# Reading a nanobody interface with a polymorphic toxin domain

The starting design is a 119-residue nanobody that sits with all three of its CDR loops against a helix and the neighbouring loops and strands of its target, a polymorphic toxin type 50 domain-containing protein from Bacillota. Every structure and binding outcome described here is computed rather than measured.

Target sequence: MLTGDADKLLDEFAATGTKVSEYKERVDFGQCIGKFYNIKTGLYEETTMGMITYGKNGAHIIPSNPNVY

Starting nanobody: QVKLQESGGGLVQPGGSLRLSCASSVPLSSIRQYGWYRQAPGKQRELVAGIYLYGRTKYADSVKGRFTISRDDAKNTVFLQMNSLTTEDTAVYYCNARDVEYGRLVDYWGQGTQVTVSS

Structure prediction before any mutation:
Amino acid sequence: MLTGDADKLLDEFAATGTKVSEYKERVDFGQCIGKFYNIKTGLYEETTMGMITYGKNGAHIIPSNPNVY
Amino acid sequence: QVKLQESGGGLVQPGGSLRLSCASSVPLSSIRQYGWYRQAPGKQRELVAGIYLYGRTKYADSVKGRFTISRDDAKNTVFLQMNSLTTEDTAVYYCNARDVEYGRLVDYWGQGTQVTVSS
């Protein structure tokens, strides 16, 4: 669940991460951007990591598990 | 659309320094990120350093403290200052420009410049 301002985060961090594909990059935003569900703990946990996905309808940020590459 | 030309590579002894330059065919402010990657024989191309549109930088752990990326917008040029070089830094160094175009990440690459660290 993203808790930051997506437009500001995209403006600052788009194209700066580790490329996963033409349409995805993994980004350390250096600040808490929201929570991800940790299936091992059963809890929503804070993260600075997110996946930016790109498509014809714009870009989206999904907070992601900081311990998974 | 974006043409990148590297220069400044060469042969240097361990402990020495080199400064790489990358001339961009477009204003640096028109691209979200410029960066330097390197590729040693038999290895995959890896990020060395990146510099973002407003000056934020990032570095691979292996070069942190030794290498500095910078940009000169008036000259449309990105630099990589490489200090305290070791033989493990021997590689072809590539300038990269990355942006988002038409809903996707787009990379532009230079031809590369060889850096050889040898005693």
């Amino acid at each position: 669940m993203l808790t930051g301002d997506a437009d500001k985060l995209l403006d600052e961090f788009a194209a700066t991460g580790t490329k996963v594909s033409e349409y995805k990059e993994r980004v350390d935003f250096g600040q808490c951007i929201g929570k991800f569900y940790n299936i091992k703990t059963g809890l929503y946990e804070e993260t600075t990591m997110g996946m930016i996905t790109y498509g014809k309808n714009g870009a989206h940020i999904i907070p992601s598990n900081p311990n998974v590459y | 659309q974006v043409k990148l030309q590297e220069s400044g590579g060469g042969l240097v002894q361990p402990g020495g320094s080199l400064r790489l330059s990358c001339a961009s065919s477009v204003p640096l402010s028109s691209i979200r990120q410029y960066g330097w990657y390197r590729q040693a024989p038999g290895k995959q191309r890896e990020l060395v350093a990146g510099i973002y549109l407003y000056g934020r930088t990032k570095y691979a752990d292996s070069v942190k403290g030794r290498f500095t990326i910078s940009r000169d917008d008036a000259k449309n040029t990105v630099f990589l200052q490489m200090n305290s070089l070791t033989t493990e830094d021997t590689a072809v160094y590539y300038c990269n420009a990355r942006d988002v175009e038409y809903g996707r990440l787009v990379d532009y690459w230079g031809q590369g410049t060889q850096v050889t660290v040898s005693s």

Numbering is sequential along each chain and follows no antibody scheme. In CDR1, Arg32 and Gln33 meet the target around Asp11 and Ala14 to Thr16. In CDR2, Tyr52, Arg56 and Lys58 cover the target's Glu12, Phe13 and Thr16. CDR3 extends from the target's Ala15 to Glu25 and also reaches its Tyr54.

Every substitution is in the nanobody. Each design is built on and compared with the baseline, the best design so far.

## 1. What does K58Y do in CDR2?

K58Y is predicted to impair binding. Lys58 hydrogen-bonds to the backbone of the target's Thr16, whereas tyrosine only grazes that residue. A flexible chain ending in an amine probably reaches the backbone more easily than a rigid ring can.

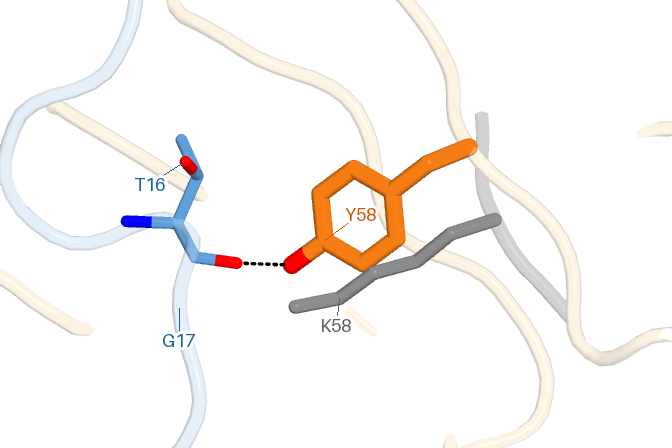
K58Y beside the target's Thr16 and Gly17, with the old side chain gray, the new one orange and target residues blue. Each close-up shows one of several predicted models, with close polar atoms joined by dashes; the description keeps to bonds found in a majority of the models.

## 2. How does R98Y fare in CDR3?

With R98Y, predicted affinity falls. Arg98 lies against the target's Ala15 and Lys19 and hydrogen-bonds to the backbone of Gly17. The tyrosine design has no reliable pose, so its contacts are unknown, but a ring may be unable to supply both that reach and that bond.

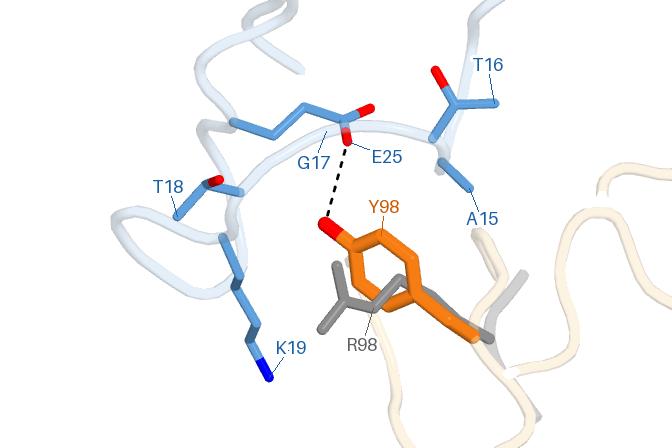
R98Y with the target's Ala15 to Lys19 and Glu25.

## 3. What follows from L105F?

L105F sends computed binding sharply down. Leu105 of CDR3 nestles among the target's Ala15, Lys19, Glu22, Glu25 and Tyr54, and its backbone hydrogen-bonds to that of Glu22. With phenylalanine, the complex cannot be placed with confidence. Both side chains are hydrophobic, which suggests that size or shape matters here.

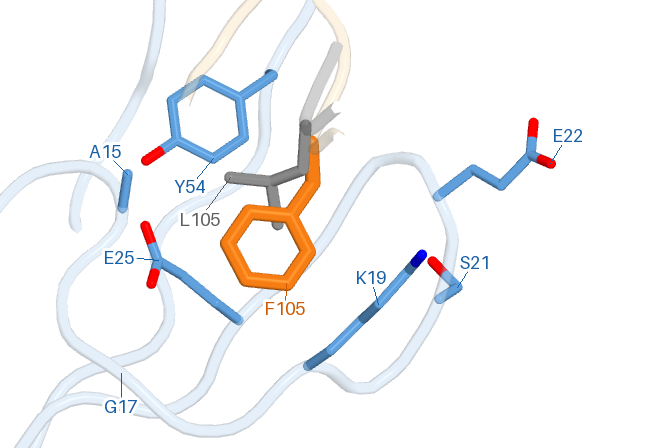
L105F among target residues including Ala15, Lys19, Glu22 and Tyr54.

## 4. What is the effect of D107N?

D107N is predicted to be severely damaging. Asp107 of CDR3 forms a salt bridge with the target's Lys19, and the asparagine design finds no dependable pose. Asparagine is nearly the same size but neutral, so the missing charge is the likely cause.

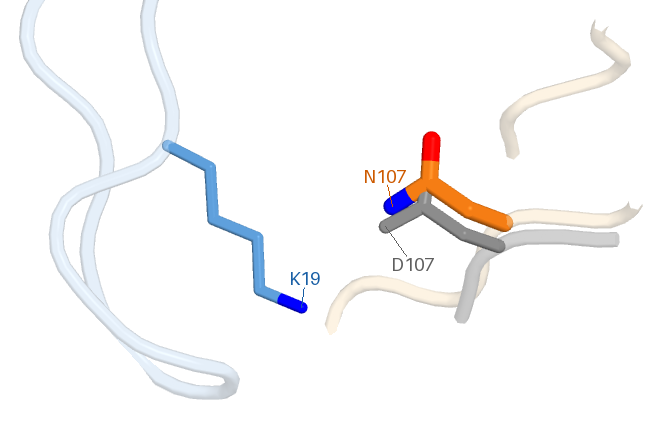
D107N beside the target's Lys19.

## 5. How does R98Q compare?

The R98Q design is less likely to bind, by the model, and its pose is uncertain. Glutamine can donate hydrogen bonds, but it is shorter than arginine and uncharged. Taken with the tyrosine result, this suggests that arginine's long, charged side chain suits the approach to the target's Gly17 backbone.

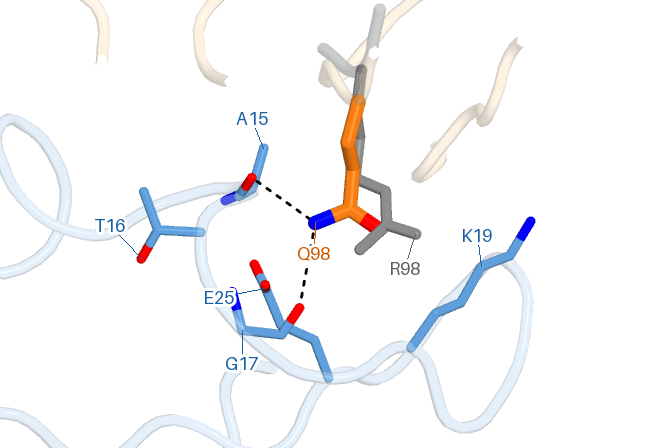
R98Q with the target's Ala15 to Gly17, Lys19 and Glu25.

## 6. What does L53K do in CDR2?

L53K is predicted to improve binding. Leu53 has no lasting contact with the target, while lysine forms a salt bridge with Asp11 on the target's helix. The gain plausibly comes from placing a positive charge near this acidic surface. L53K joins the baseline.

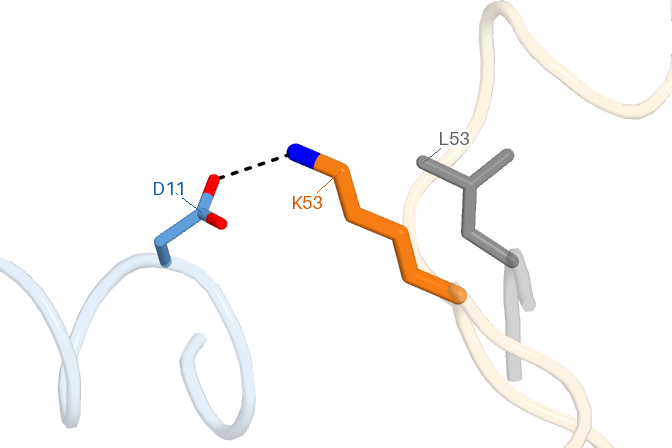
L53K beside the target's Asp11.

## 7. What happens with L105E?

Predicted affinity falls steeply with L105E, and no trustworthy pose emerges. Glutamate would replace leucine's hydrophobic packing with a negative charge close to the target's Glu22 and Glu25. Repulsion may therefore add to the loss of fit.

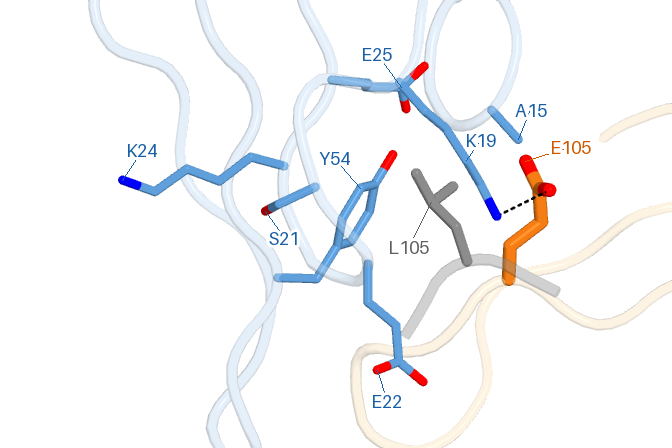
L105E among target residues including Lys19, Glu22, Glu25 and Tyr54.

## 8. How does Q33F fare in CDR1?

Q33F is predicted to be advantageous. In the current baseline, Gln33 only brushes the target's Ala15 and Thr16, whereas phenylalanine rests against Thr16. Nanobody Tyr52 also gains contact with the target's Phe13, although Arg98 loses its packing against Lys19. A broad ring probably covers the threonine better than an amide does. The baseline becomes Q33F + L53K.

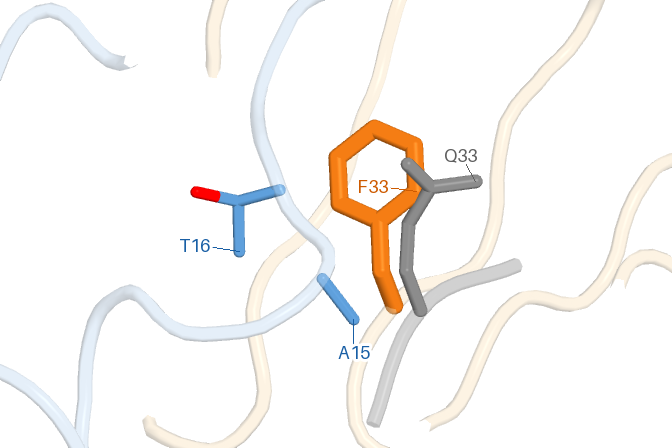
Q33F beside the target's Ala15 and Thr16.

## 9. What is the effect of Y102G?

Y102G leaves computed binding essentially unchanged. Neither tyrosine nor glycine at this CDR3 position makes sustained contact with the target, so the ring appears dispensable. The baseline keeps Tyr102.

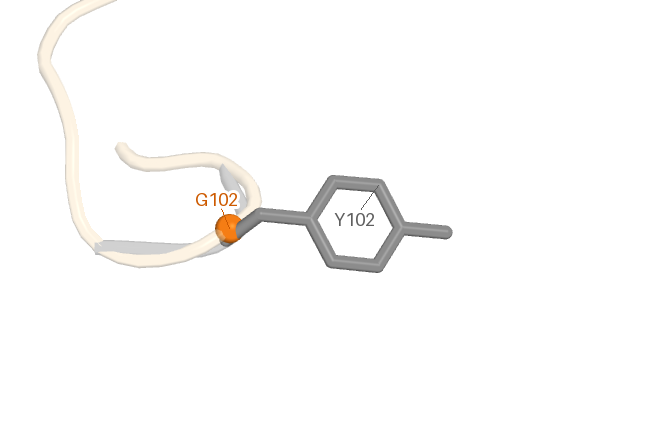
Y102G, with no target residue close enough to be drawn.

## 10. How does L105K compare?

L105K is predicted to impair binding greatly. Lysine might seem a match for the target's Glu22 and Glu25, yet the design has no reliable pose in place of leucine's close packing. With either charge faring poorly, the site seems to favor nonpolar contact, perhaps with Ala15, Tyr54 and the carbon chains of its charged residues.

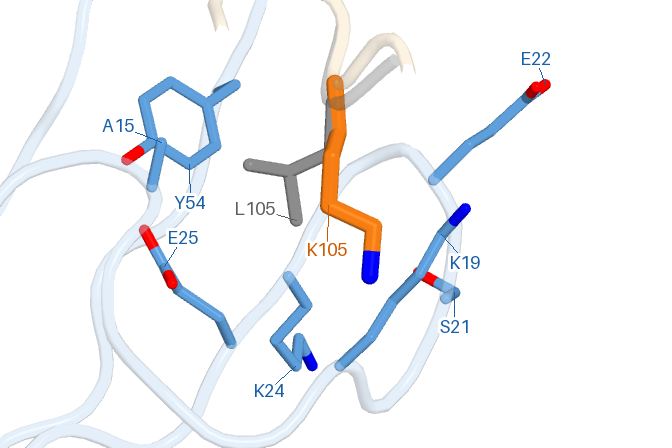
L105K laid onto the earlier design's pose, near the target's Lys19, Glu22, Glu25 and Tyr54.

## 11. What follows from D107E?

Computed binding goes down with D107E. Glutamate keeps the salt bridge to the target's Lys19 and also leans against that residue, but nanobody Leu105 loses its own contact with Lys19. The extra methylene may disturb this arrangement, so length seems to matter along with charge.

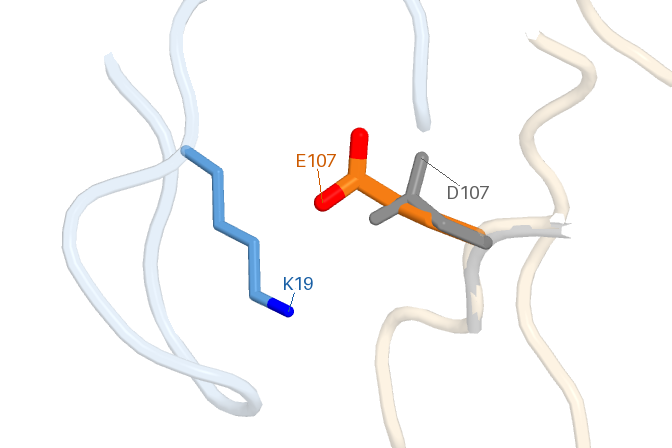
D107E beside the target's Lys19.

## 12. What does L105A do?

The L105A design is far less likely to bind, by the model, and its placement is uncertain. Alanine is nonpolar but probably too short to span the space leucine fills between the target's Ala15, Glu22 and Tyr54. It could still form the backbone hydrogen bond, so that capacity alone appears insufficient.

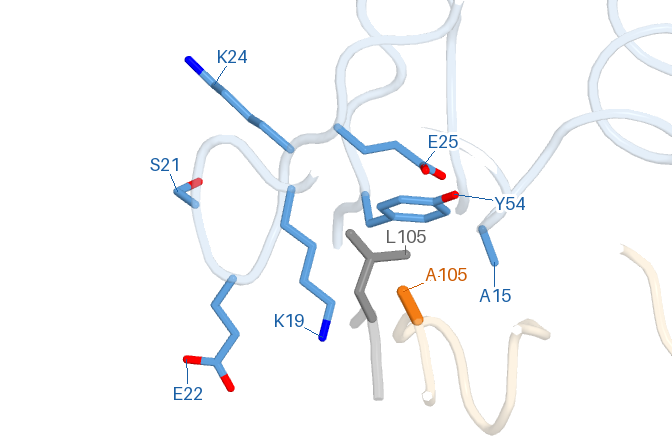
L105A among target residues including Ala15, Lys19, Glu22 and Tyr54.

## 13. What happens with R32L in CDR1?

R32L causes a large drop in predicted affinity. In this baseline, Arg32 hydrogen-bonds to the backbone of the target's Leu10 and Asp11 and lies along Ala14 and Ala15. The leucine design yields no dependable pose. Exposed carbonyls make the C-terminal end of a helix welcoming to positive charge, which may explain why a shorter, neutral side chain fares poorly.

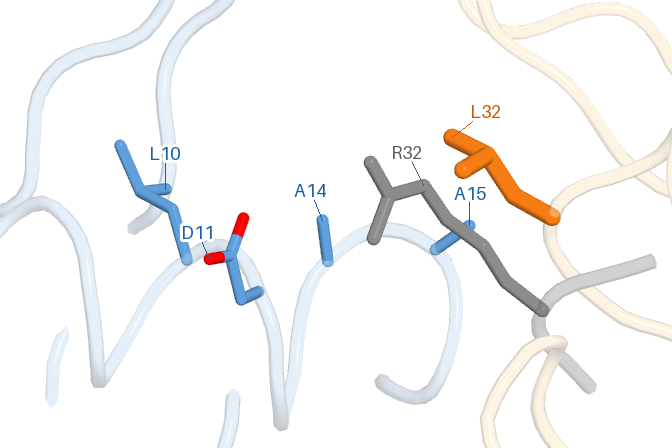
R32L with the target's Leu10, Asp11, Ala14 and Ala15.

## 14. How does F33L fare?

F33L is predicted to be highly damaging. Phe33 presses on the target's Thr16, while leucine merely skims Ala15. In CDR2, Tyr52 and Arg56 lose contact with the target's Phe13, and Lys53 loses its salt bridge with Asp11, although Arg98 in CDR3 regains its packing against Lys19. The ring may help seat CDR2 in a way that hydrophobicity alone cannot.

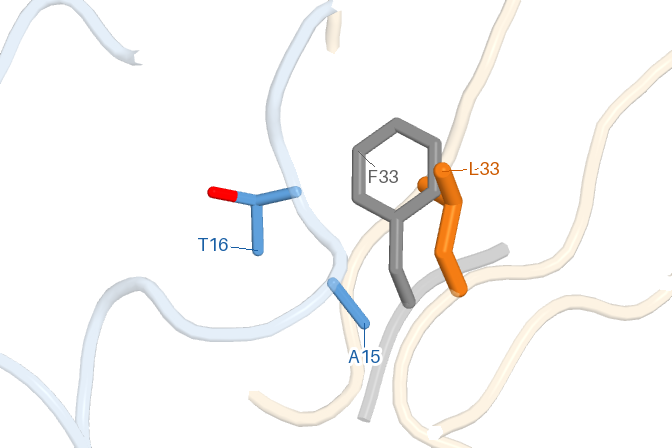
F33L beside the target's Ala15 and Thr16.

## 15. What is the effect of Y52S?

Predicted affinity rises with Y52S. Tyr52 lies against the target's Phe13 and Thr16, whereas serine hardly reaches Thr16. Elsewhere, Phe33 gains contact with the target's Ala15 and Arg98 with Lys19, while Arg32 loses its hydrogen bond to Leu10 and Lys53 its salt bridge with Asp11.

These mixed changes do not clearly explain the gain, though a smaller residue may give Phe33 room to settle. The baseline becomes Q33F + Y52S + L53K.

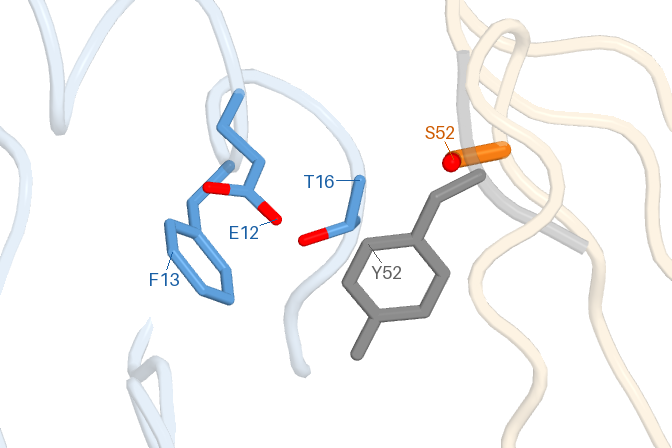
Y52S with the target's Glu12, Phe13 and Thr16.

## 16. How does R32K compare?

R32K is predicted to be tolerated, with no clear gain or loss. Lysine keeps the packing against the target's Ala14 and Ala15 but lacks arginine's hydrogen bond to the Asp11 backbone. Set beside the leucine result, this suggests that a long, positive side chain matters more than that particular bond. Arg32 stays in the baseline.

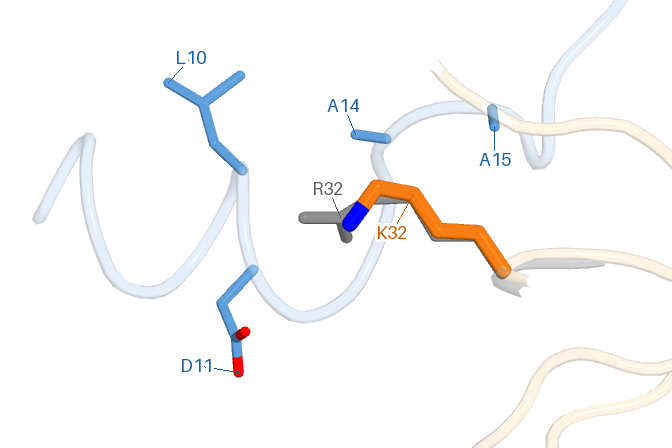
R32K with the target's Leu10, Asp11, Ala14 and Ala15.

## 17. What does G103I do in CDR3?

G103I is predicted to impair binding. Gly103 sits at the fringe of the target's Tyr23, Tyr54 and Gly55. Isoleucine makes firmer contact with Tyr23 and Gly55, but nanobody Arg98 loses its packing against Lys19. The loop may need glycine's backbone freedom more than it needs added contact.

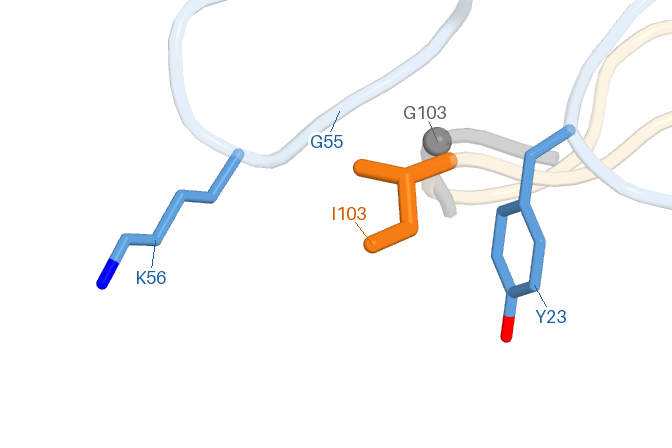
G103I with the target's Tyr23, Gly55 and Lys56.

## 18. What follows from D99N?

With D99N, predicted affinity stays about level. Aspartate and asparagine both just brush the target's Ala15. Unlike Asp107, this CDR3 aspartate has no salt bridge to the target, which probably explains why its charge can go. The baseline keeps Asp99.

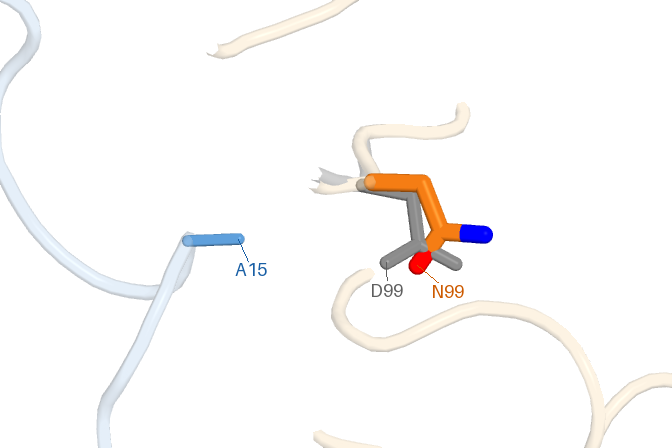
D99N beside the target's Ala15.

## 19. What happens with L105N?

Computed binding goes far down with L105N. Asparagine retains contact with the target's Lys19 and Glu22, including the backbone hydrogen bond, but gives up leucine's packing against Ala15, Glu25 and Tyr54. Nanobody Phe33 also loses contact with Ala15. Similar size without a nonpolar surface appears inadequate.

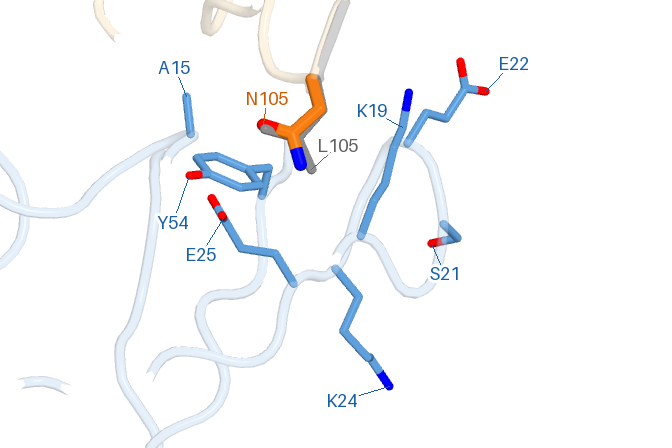
L105N among target residues including Ala15, Lys19, Glu22 and Tyr54.

## The resulting design

The best design overall is Q33F + Y52S + L53K. It is predicted to bind far better than the start, and its interface is modelled with confidence.

Final nanobody: QVKLQESGGGLVQPGGSLRLSCASSVPLSSIRFYGWYRQAPGKQRELVAGISKYGRTKYADSVKGRFTISRDDAKNTVFLQMNSLTTEDTAVYYCNARDVEYGRLVDYWGQGTQVTVSS

Here the target's Asp11 hydrogen-bonds to the nanobody's own Tyr54, which also rests against Asp11 and Glu12. The Lys53 salt bridge is no longer seen, so that substitution's present contribution is uncertain.

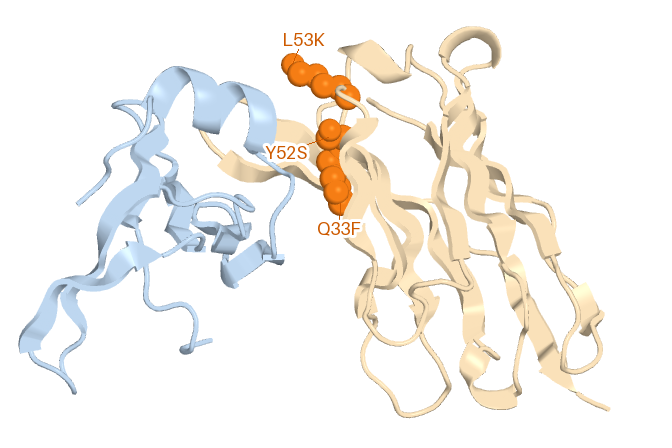
The whole final complex, with the target pale blue, the nanobody pale orange and the side chains that differ from the start as orange spheres.

## What this target wants from a binder

In CDR3, the predictions favor leucine at 105, among the target's Ala15, Lys19, Glu22, Glu25 and Tyr54. They also favor a short acid, Asp107, opposite Lys19, and Arg98 reaching the Gly17 backbone.

Around the end of the target's helix, they favor arginine or lysine at 32, a phenylalanine ring at 33 over Ala15 and Thr16, and Lys58 at the Thr16 backbone. Serine is preferred to tyrosine at 52 when Phe33 is present, and lysine to leucine at 53 where that was compared.

The modelled interface also includes salt bridges from Arg56 to the target's Glu12 and from Arg104 to its Glu22, plus Val100 against its Tyr54, though these positions remain untested. Positions 99 and 102 appear forgiving.

The predictions argue against larger, smaller, polar or charged replacements for Leu105, neutralizing or lengthening Asp107, uncharged replacements at 32, 58 or 98, leucine at 33, and branched bulk at Gly103.